Scientist: The target is a RidA family protein from Collimonas: MLQAVLVPPNASTVYLSGMLPEVSNKDAAQGSLEAYGDTETQTVSVLRRVEAALARQGLAMADVIQLRVYLVADPRNKQQADFAGFQAGYSKFFATKEQPNKPVRAVVQIAGLAPPGALVEIEATAAKVR

The starting binder is a nanobody: QVQLQESGGGLVQAGGSLRLSCATSTHIRDITGVAWFRQAPGKEREFVAVLLPLLDSTDYANSVKNRFTISRDNAKNTVYLQMNSLKPEDTAVYYCAAETGILFLDDDWGYANWGQGTQVTVSS

Co-folded model of the target and the binder:
Amino acid sequence: MLQAVLVPPNASTVYLSGMLPEVSNKDAAQGSLEAYGDTETQTVSVLRRVEAALARQGLAMADVIQLRVYLVADPRNKQQADFAGFQAGYSKFFATKEQPNKPVRAVVQIAGLAPPGALVEIEATAAKVR
Amino acid sequence: QVQLQESGGGLVQAGGSLRLSCATSTHIRDITGVAWFRQAPGKEREFVAVLLPLLDSTDYANSVKNRFTISRDNAKNTVYLQMNSLKPEDTAVYYCAAETGILFLDDDWGYANWGQGTQVTVSS
Repeated sequence: MLQAVLVPPNASTVYLSGMLPEVSNKDAAQGSLEAYGDTETQTVSVLRRVEAALARQGLAMADVIQLRVYLVADPRNKQQADFAGFQAGYSKFFATKEQPNKPVRAVVQIAGLAPPGALVEIEATAAKVR
Repeated sequence: QVQLQESGGGLVQAGGSLRLSCATSTHIRDITGVAWFRQAPGKEREFVAVLLPLLDSTDYANSVKNRFTISRDNAKNTVYLQMNSLKPEDTAVYYCAAETGILFLDDDWGYANWGQGTQVTVSS
């Protein structure tokens, strides 16, 4: 895990709103865990939304410097947050051969998120030197 | 690109001292971080010390804390590593690395610019 990132004074910083997953199974009941999928699926959905939001600002996932990750316990995972599922999804976007950067991050279990069935919310911060 | 050139390595007896220099091709004020890494034969490259000019701060690996001091001379665009109380375990090639943009600390991949290295050999 990265301990710190230093942003020089000539960088611009973008703070994204917390992102929630999109429905991945339209045939499932509205607001159900089945509609959104497991923690890994939801993590991938959220990070794709982060990537899209950054792209509107001319930024990429390589420019992400910080993630705050909020996980909800999954009844299907022994009533515990699925940290391994989060890590599996996260690893598709960060610290890869193609994108070696990894942001500073905190990953915590919380009591719940506003949409029923949502197990993941991510706040991302990005920065870039012009 | 920042070009980096290390110097000052050599052979020294245990308990002795050496000062390494890292000449930079740009003003130190334009550098987010300058670090020393080292690599012994058959081992992975490891962090030694970092100077953060913007914060005017330094940090050290536990293994060298209180024995090594990183410092700078802005007029000469040079960063130094003063190595005191040297041990045979300090034997390695020492590399200077620098980053001018956003610096992801504590990892060698966070630095875009590297010198060629200078050998330090500490005899027992």

Numbering each chain sequentially, where do they meet?

Colleague: The binder's CDR3 runs along the target's N-terminal strand, making backbone hydrogen bonds to Ala4 and Leu6 and reaching the target's Ile65 and Lys102. CDR1 and CDR2 gather around target Leu6, with CDR2 extending to Pro8 and Pro9. All the structures and outcomes we discuss are computed, not measured.

Scientist: The first candidate is Leu54Ile/Leu103Ser. In CDR2, Leu54 rests on target Pro8 and Pro9; in CDR3, Leu103 bonds backbone to backbone with target Leu6. Does this improve binding, or is it a liability?

Colleague: It's a predicted liability, and no reliable pose emerges. Serine's small polar side chain may suit this hydrophobic strand poorly, but either swap could be responsible.

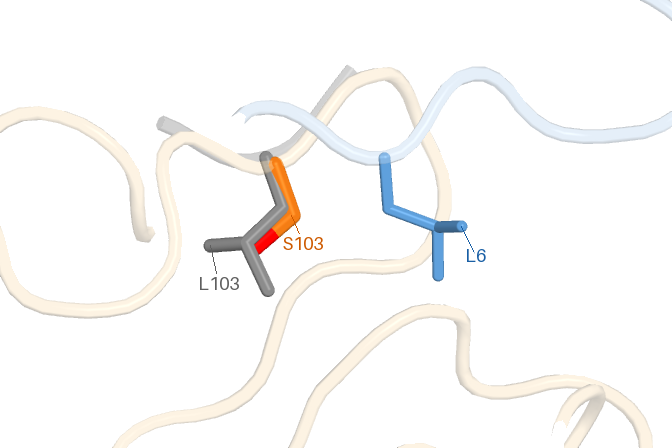
Leu103Ser beside target Leu6, with the old side chain gray, the new one orange and target residues blue. Dashes in these pictures mark polar contacts in a single prediction; some don't hold up in repeat predictions, and the text doesn't count them.

Scientist: Does Leu54Tyr, at that same proline contact, retain less affinity than the starting design?

Colleague: No, it's predicted to hold more, and it becomes the working design. Tyr54 still covers both prolines, and the binder's Ile102 picks up target Val7. Aromatic rings stack well against proline rings, which may explain the gain.

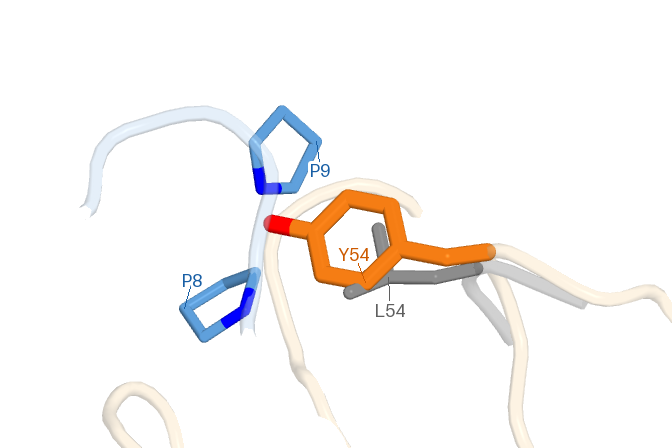
Leu54Tyr with target Pro8 and Pro9.

Scientist: Thr32, in CDR1, touches target Leu6. Were the binder to carry Thr32Ile/Leu103Ala, also changing that backbone partner of Leu6, how would it fare?

Colleague: Likely far worse than the working design. Ile32 spreads across target Leu6, Val7 and Pro8, and Ala103 keeps the backbone bond, but the binder's Leu52 and Leu55 come off Leu6. Crowding is plausible, though the swaps can't be separated.

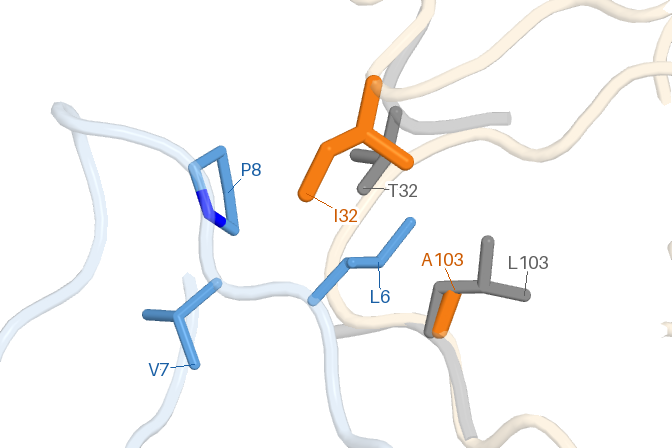
Thr32Ile/Leu103Ala with target Leu6, Val7 and Pro8.

Scientist: Thr32Ser/Leu52Ala shrinks two side chains that touch target Leu6, the second in CDR2. Does it help or hurt?

Colleague: It's predicted to hurt. Both new residues only graze Leu6, and the binder's Asp107 loses its salt bridge to target Lys102. Together they probably leave the leucine too loosely covered.

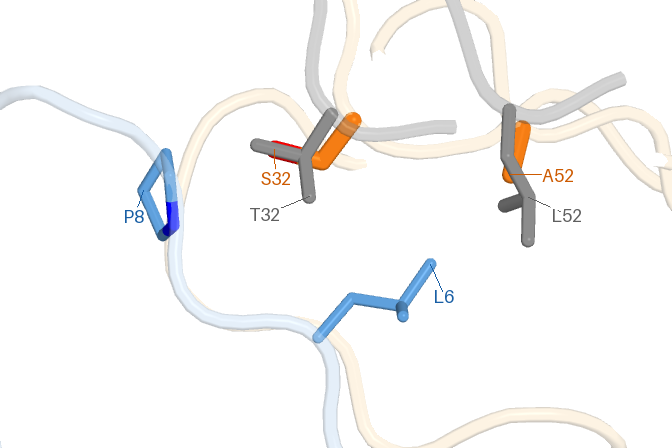
Thr32Ser/Leu52Ala with target Leu6 and Pro8.

Scientist: Tyr54Val/Phe104Asn replaces the ring on the prolines and a CDR3 ring lying against target Val5, Ile65, Asn101 and Lys102. Does it retain less affinity?

Colleague: Yes, much less is predicted, and the binder finds no dependable placement. Valine has little reach, and asparagine offers a polar amide to a partly greasy patch. Either could be costly.

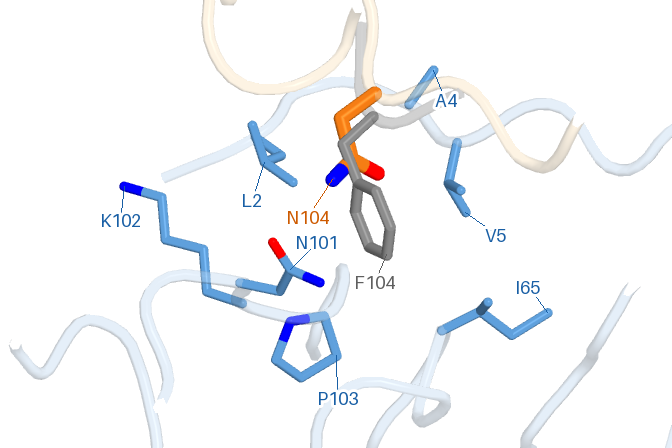
Phe104Asn with nearby target residues, including Val5, Ile65, Asn101 and Lys102.

Scientist: How would the binder fare with Leu103Ile/Trp109Phe? Leu103 pairs with target Leu6, and Trp109, also in CDR3, touches target Asn101.

Colleague: Likely on par with the working design, which stays. Ile103 keeps the backbone bond, while Phe109 has no lasting contact. The binder's Phe104 gains target Pro103 and the Asp107 salt bridge goes, so gains and losses may cancel.

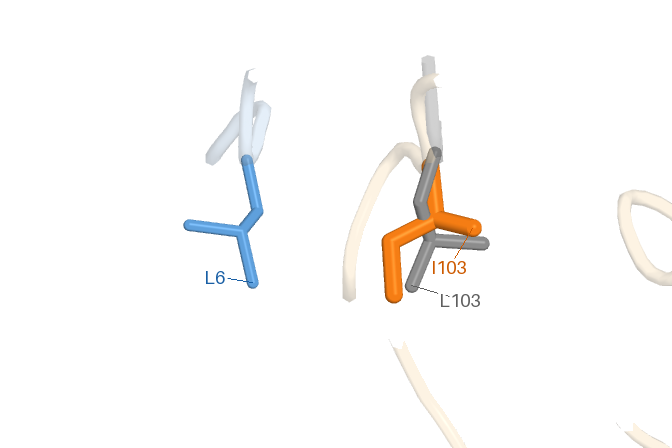
Leu103Ile beside target Leu6.

Scientist: In CDR2, Asp59 touches target Leu2; in CDR3, Ile102 meets target Val7, Pro8 and Ala127. Is Asp59Glu/Ile102Phe an improvement or a liability?

Colleague: A large predicted liability, with no trustworthy pose. A rigid ring may not fit where isoleucine does, but the longer acid could also contribute.

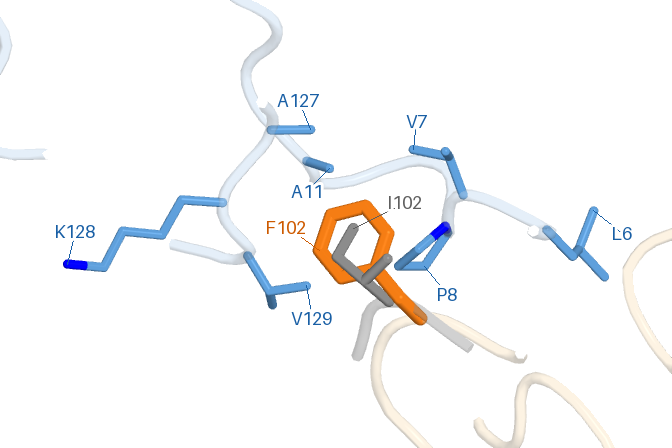
Ile102Phe with nearby target residues, including Val7, Pro8 and Ala127.

Scientist: Leu105Met/Gly110Lys alters CDR3. Leu105 touches target Leu2 and Ala4 and bonds to Ala4's backbone, while Gly110 has no stable contact. Does affinity fall?

Colleague: No, it's predicted to rise, and both swaps join Tyr54 in the working design. Met105 keeps both interactions with Ala4, and Lys110 reaches target Pro100. The binder's Asp106 now leans on target Lys102, though Asp107 loses its salt bridge. Flexible methionine may settle better along the strand, and lysine's long chain adds surface, but neither earns the credit alone.

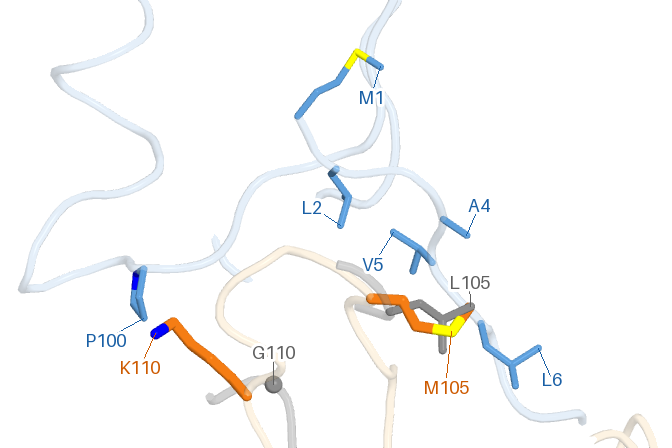
Leu105Met/Gly110Lys with nearby target residues, including Ala4 and Pro100.

Scientist: Suppose it carried Leu52Val/Asp106Asn, changing one contact with target Leu6 and that new one with target Lys102. How would it compare?

Colleague: Likely worse. Val52 still touches Leu6, but the binder's Leu55 lets go. New hydrogen bonds form, from Asn106 to the backbone of target Lys102 and from Tyr54 to that of target Val7. They apparently can't offset the shorter side chain, the lost charge, or both.

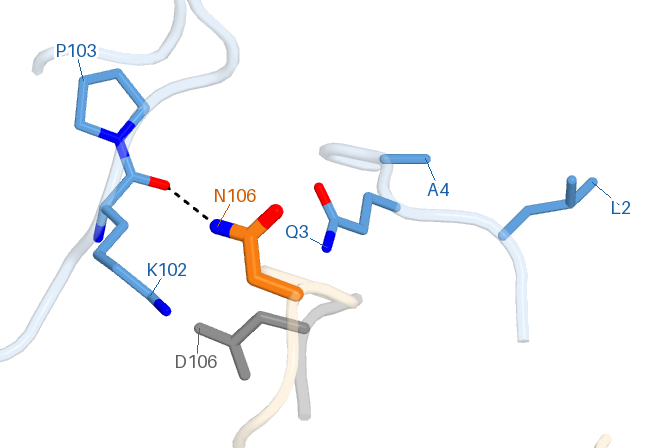
Asp106Asn with nearby target residues, including Gln3 and Lys102.

Scientist: Met105 lies against target Ala4 and bonds to its backbone. Does Met105Phe improve binding or set it back?

Colleague: It's a predicted setback. Phe105 keeps Ala4 and reaches target Leu6, but the binder's Leu52 loses Leu6, and its Phe104 and Asp106 lose target Asn101 and Lys102 respectively. The ring may nudge its neighbours out of place.

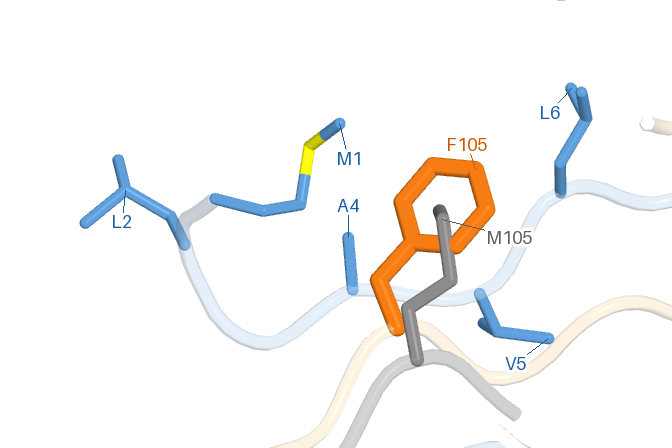
Met105Phe with nearby target residues, including Ala4 and Leu6.

Scientist: Does Leu52Val alone, shortening that contact with target Leu6, retain less affinity?

Colleague: Yes, less is predicted, so this swap is harmful even without Asp106Asn. Val52 stays on Leu6, but Leu55 again comes away, and Met105's side chain slips off target Ala4. Leucine's length probably helps hold the cluster together.

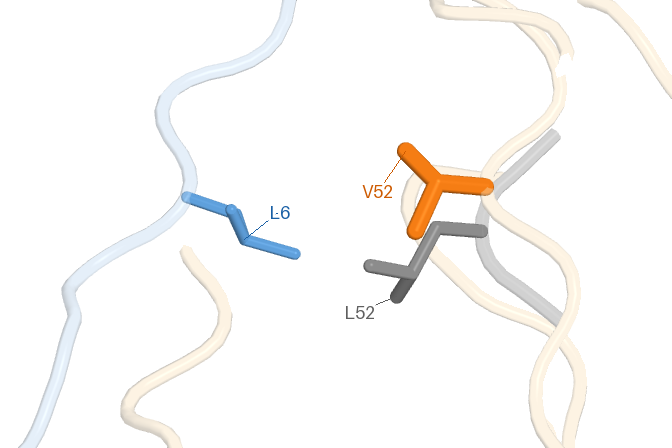
Leu52Val beside target Leu6.

Scientist: How would the binder fare with Leu103Trp, at the backbone pairing with target Leu6?

Colleague: Likely far worse. Trp103 keeps the hydrogen bond and adds side-chain contact with Leu6, and nothing else is visibly lost. The contacts don't explain it, though the bulky indole may strain the loop.

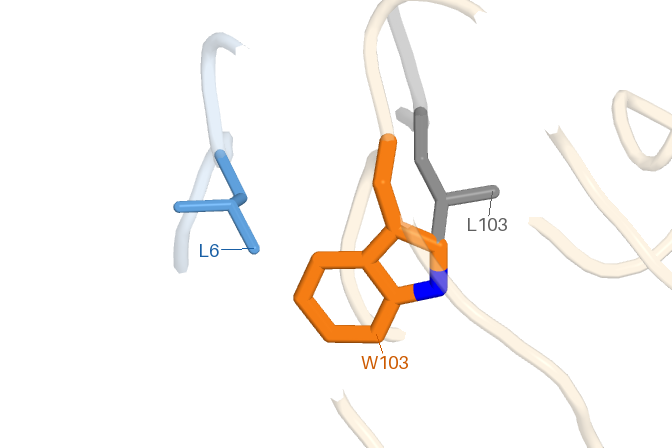
Leu103Trp beside target Leu6.

Scientist: Tyr54Gly/Met105Ile changes the residues on the target's two prolines and its Ala4. Is that a gain or a liability?

Colleague: A large predicted liability. Gly54 has no sustained contact, and although Ile105 adds a backbone bond to target Gln3, contacts with target Asn101 and Lys102 are lost. Uncovering the prolines is a likely cost, but isoleucine may share the blame.

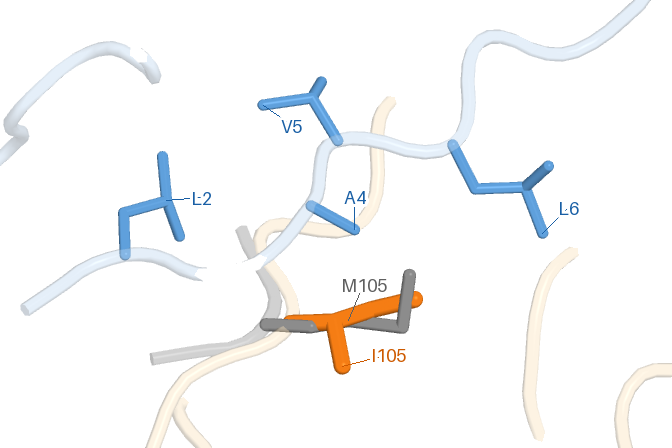
Met105Ile with target Leu2, Ala4, Val5 and Leu6.

Scientist: In CDR3, Thr100 only brushes target Pro8 and Val129, and Asp107 now just grazes target Met1. Does Thr100His/Asp107Met retain less affinity?

Colleague: No, it's predicted to retain about the same, and the working design is unchanged. His100 skims Pro8, Met107 holds nothing steadily, and Asp106 leaves target Lys102. Both positions seem too peripheral to matter much.

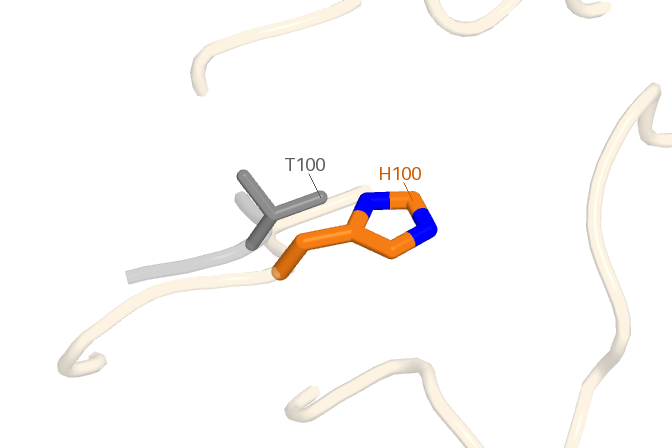
Thr100His, with no target residue close enough to be drawn.

Scientist: Were it to carry Met105Phe/Lys110Gly, changing its contacts with target Ala4 and Pro100, how would it fare?

Colleague: Likely worse. Phe105 spreads over target Ala4, Val5 and Leu6, Gly110 gives up Pro100, and Phe104 again loses target Asn101. Since Met105Phe is already unfavorable alone, this says little about the lysine's worth.

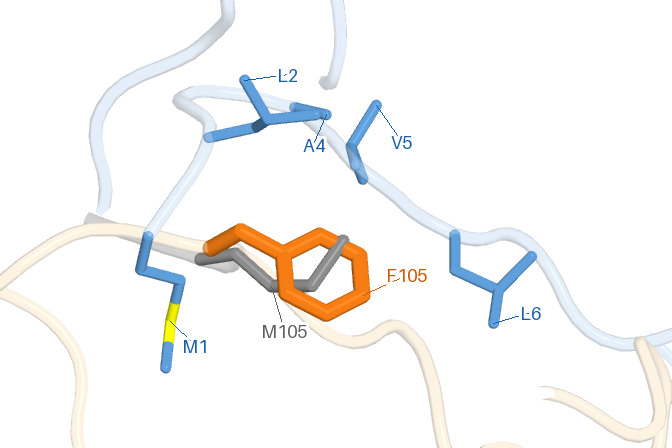
Met105Phe with nearby target residues, including Ala4, Val5 and Leu6.

Scientist: Does Leu103Ile by itself, opposite target Leu6, improve binding or weaken it?

Colleague: It's predicted to weaken it. The backbone bond survives and Met105 gains one to target Gln3, so the contacts offer no explanation. The earlier neutral result included Trp109Phe and came before Met105 and Lys110, so context may matter.

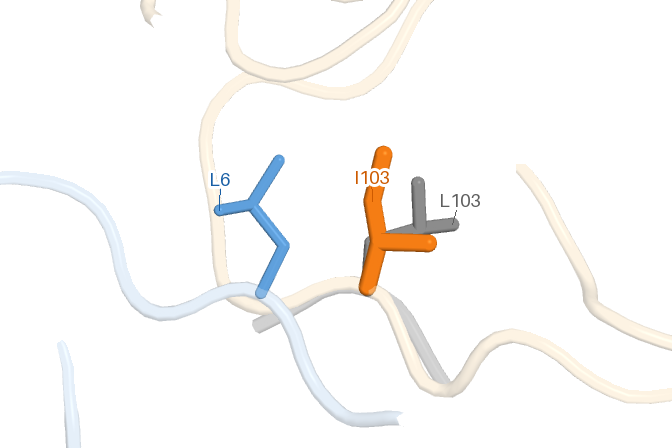
Leu103Ile next to target Leu6.

Scientist: Does Thr32Met, lengthening the CDR1 contact with target Leu6, retain less affinity?

Colleague: Yes, far less is predicted. Met32 reaches target Leu6, Val7 and Pro8, while the binder's Tyr54 loses Pro8. As with Ile32, a larger side chain seems to intrude on space that CDR2 uses.

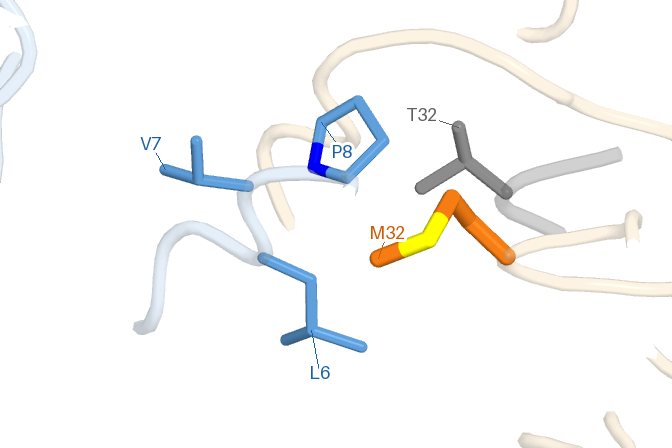
Thr32Met with target Leu6, Val7 and Pro8.

Scientist: Which design comes out best overall?

Colleague: The one carrying Leu54Tyr/Leu105Met/Gly110Lys. It's predicted to bind far better than the start, with moderate confidence in the modelled interface. Its sequence is: QVQLQESGGGLVQAGGSLRLSCATSTHIRDITGVAWFRQAPGKEREFVAVLLPYLDSTDYANSVKNRFTISRDNAKNTVYLQMNSLKPEDTAVYYCAAETGILFMDDDWKYANWGQGTQVTVSS

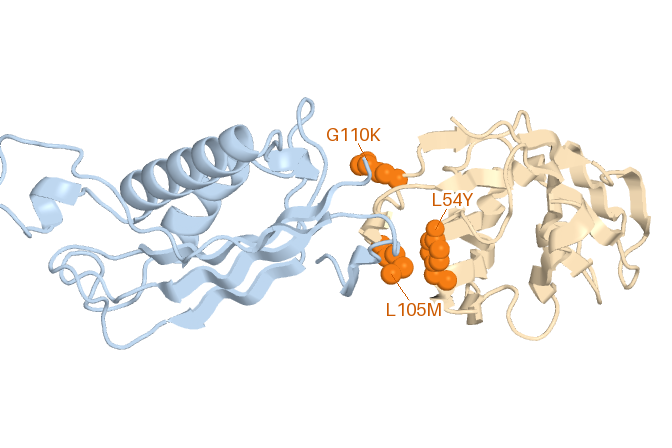
The whole final complex, with the target pale blue, the binder pale orange and the side chains that differ from the start as orange spheres.

Scientist: So what does this target want from a binder?

Colleague: The predictions favor a CDR3 whose positions 103 and 105 bond to the backbone of target Leu6 and Ala4. Leucine suits 103, and methionine at 105 does best, together with Lys110 against target Pro100. They favor tyrosine at 54 over the target's prolines, and a snug cluster of Thr32, Leu52 and Leu55 around its Leu6. The binder's hydrophobic Ile102, facing target Val7 and Ala127, and Phe104, facing target Val5 and Ile65, look worth keeping, although both are changed only alongside other swaps. Binder positions 100 and 107 appear tolerant.

The things to avoid are extra bulk at 32, 103 or 105, a shorter side chain at 52, and probably a small one at 54. An added contact or hydrogen bond is no guarantee of better predicted binding, especially when it displaces a neighbour.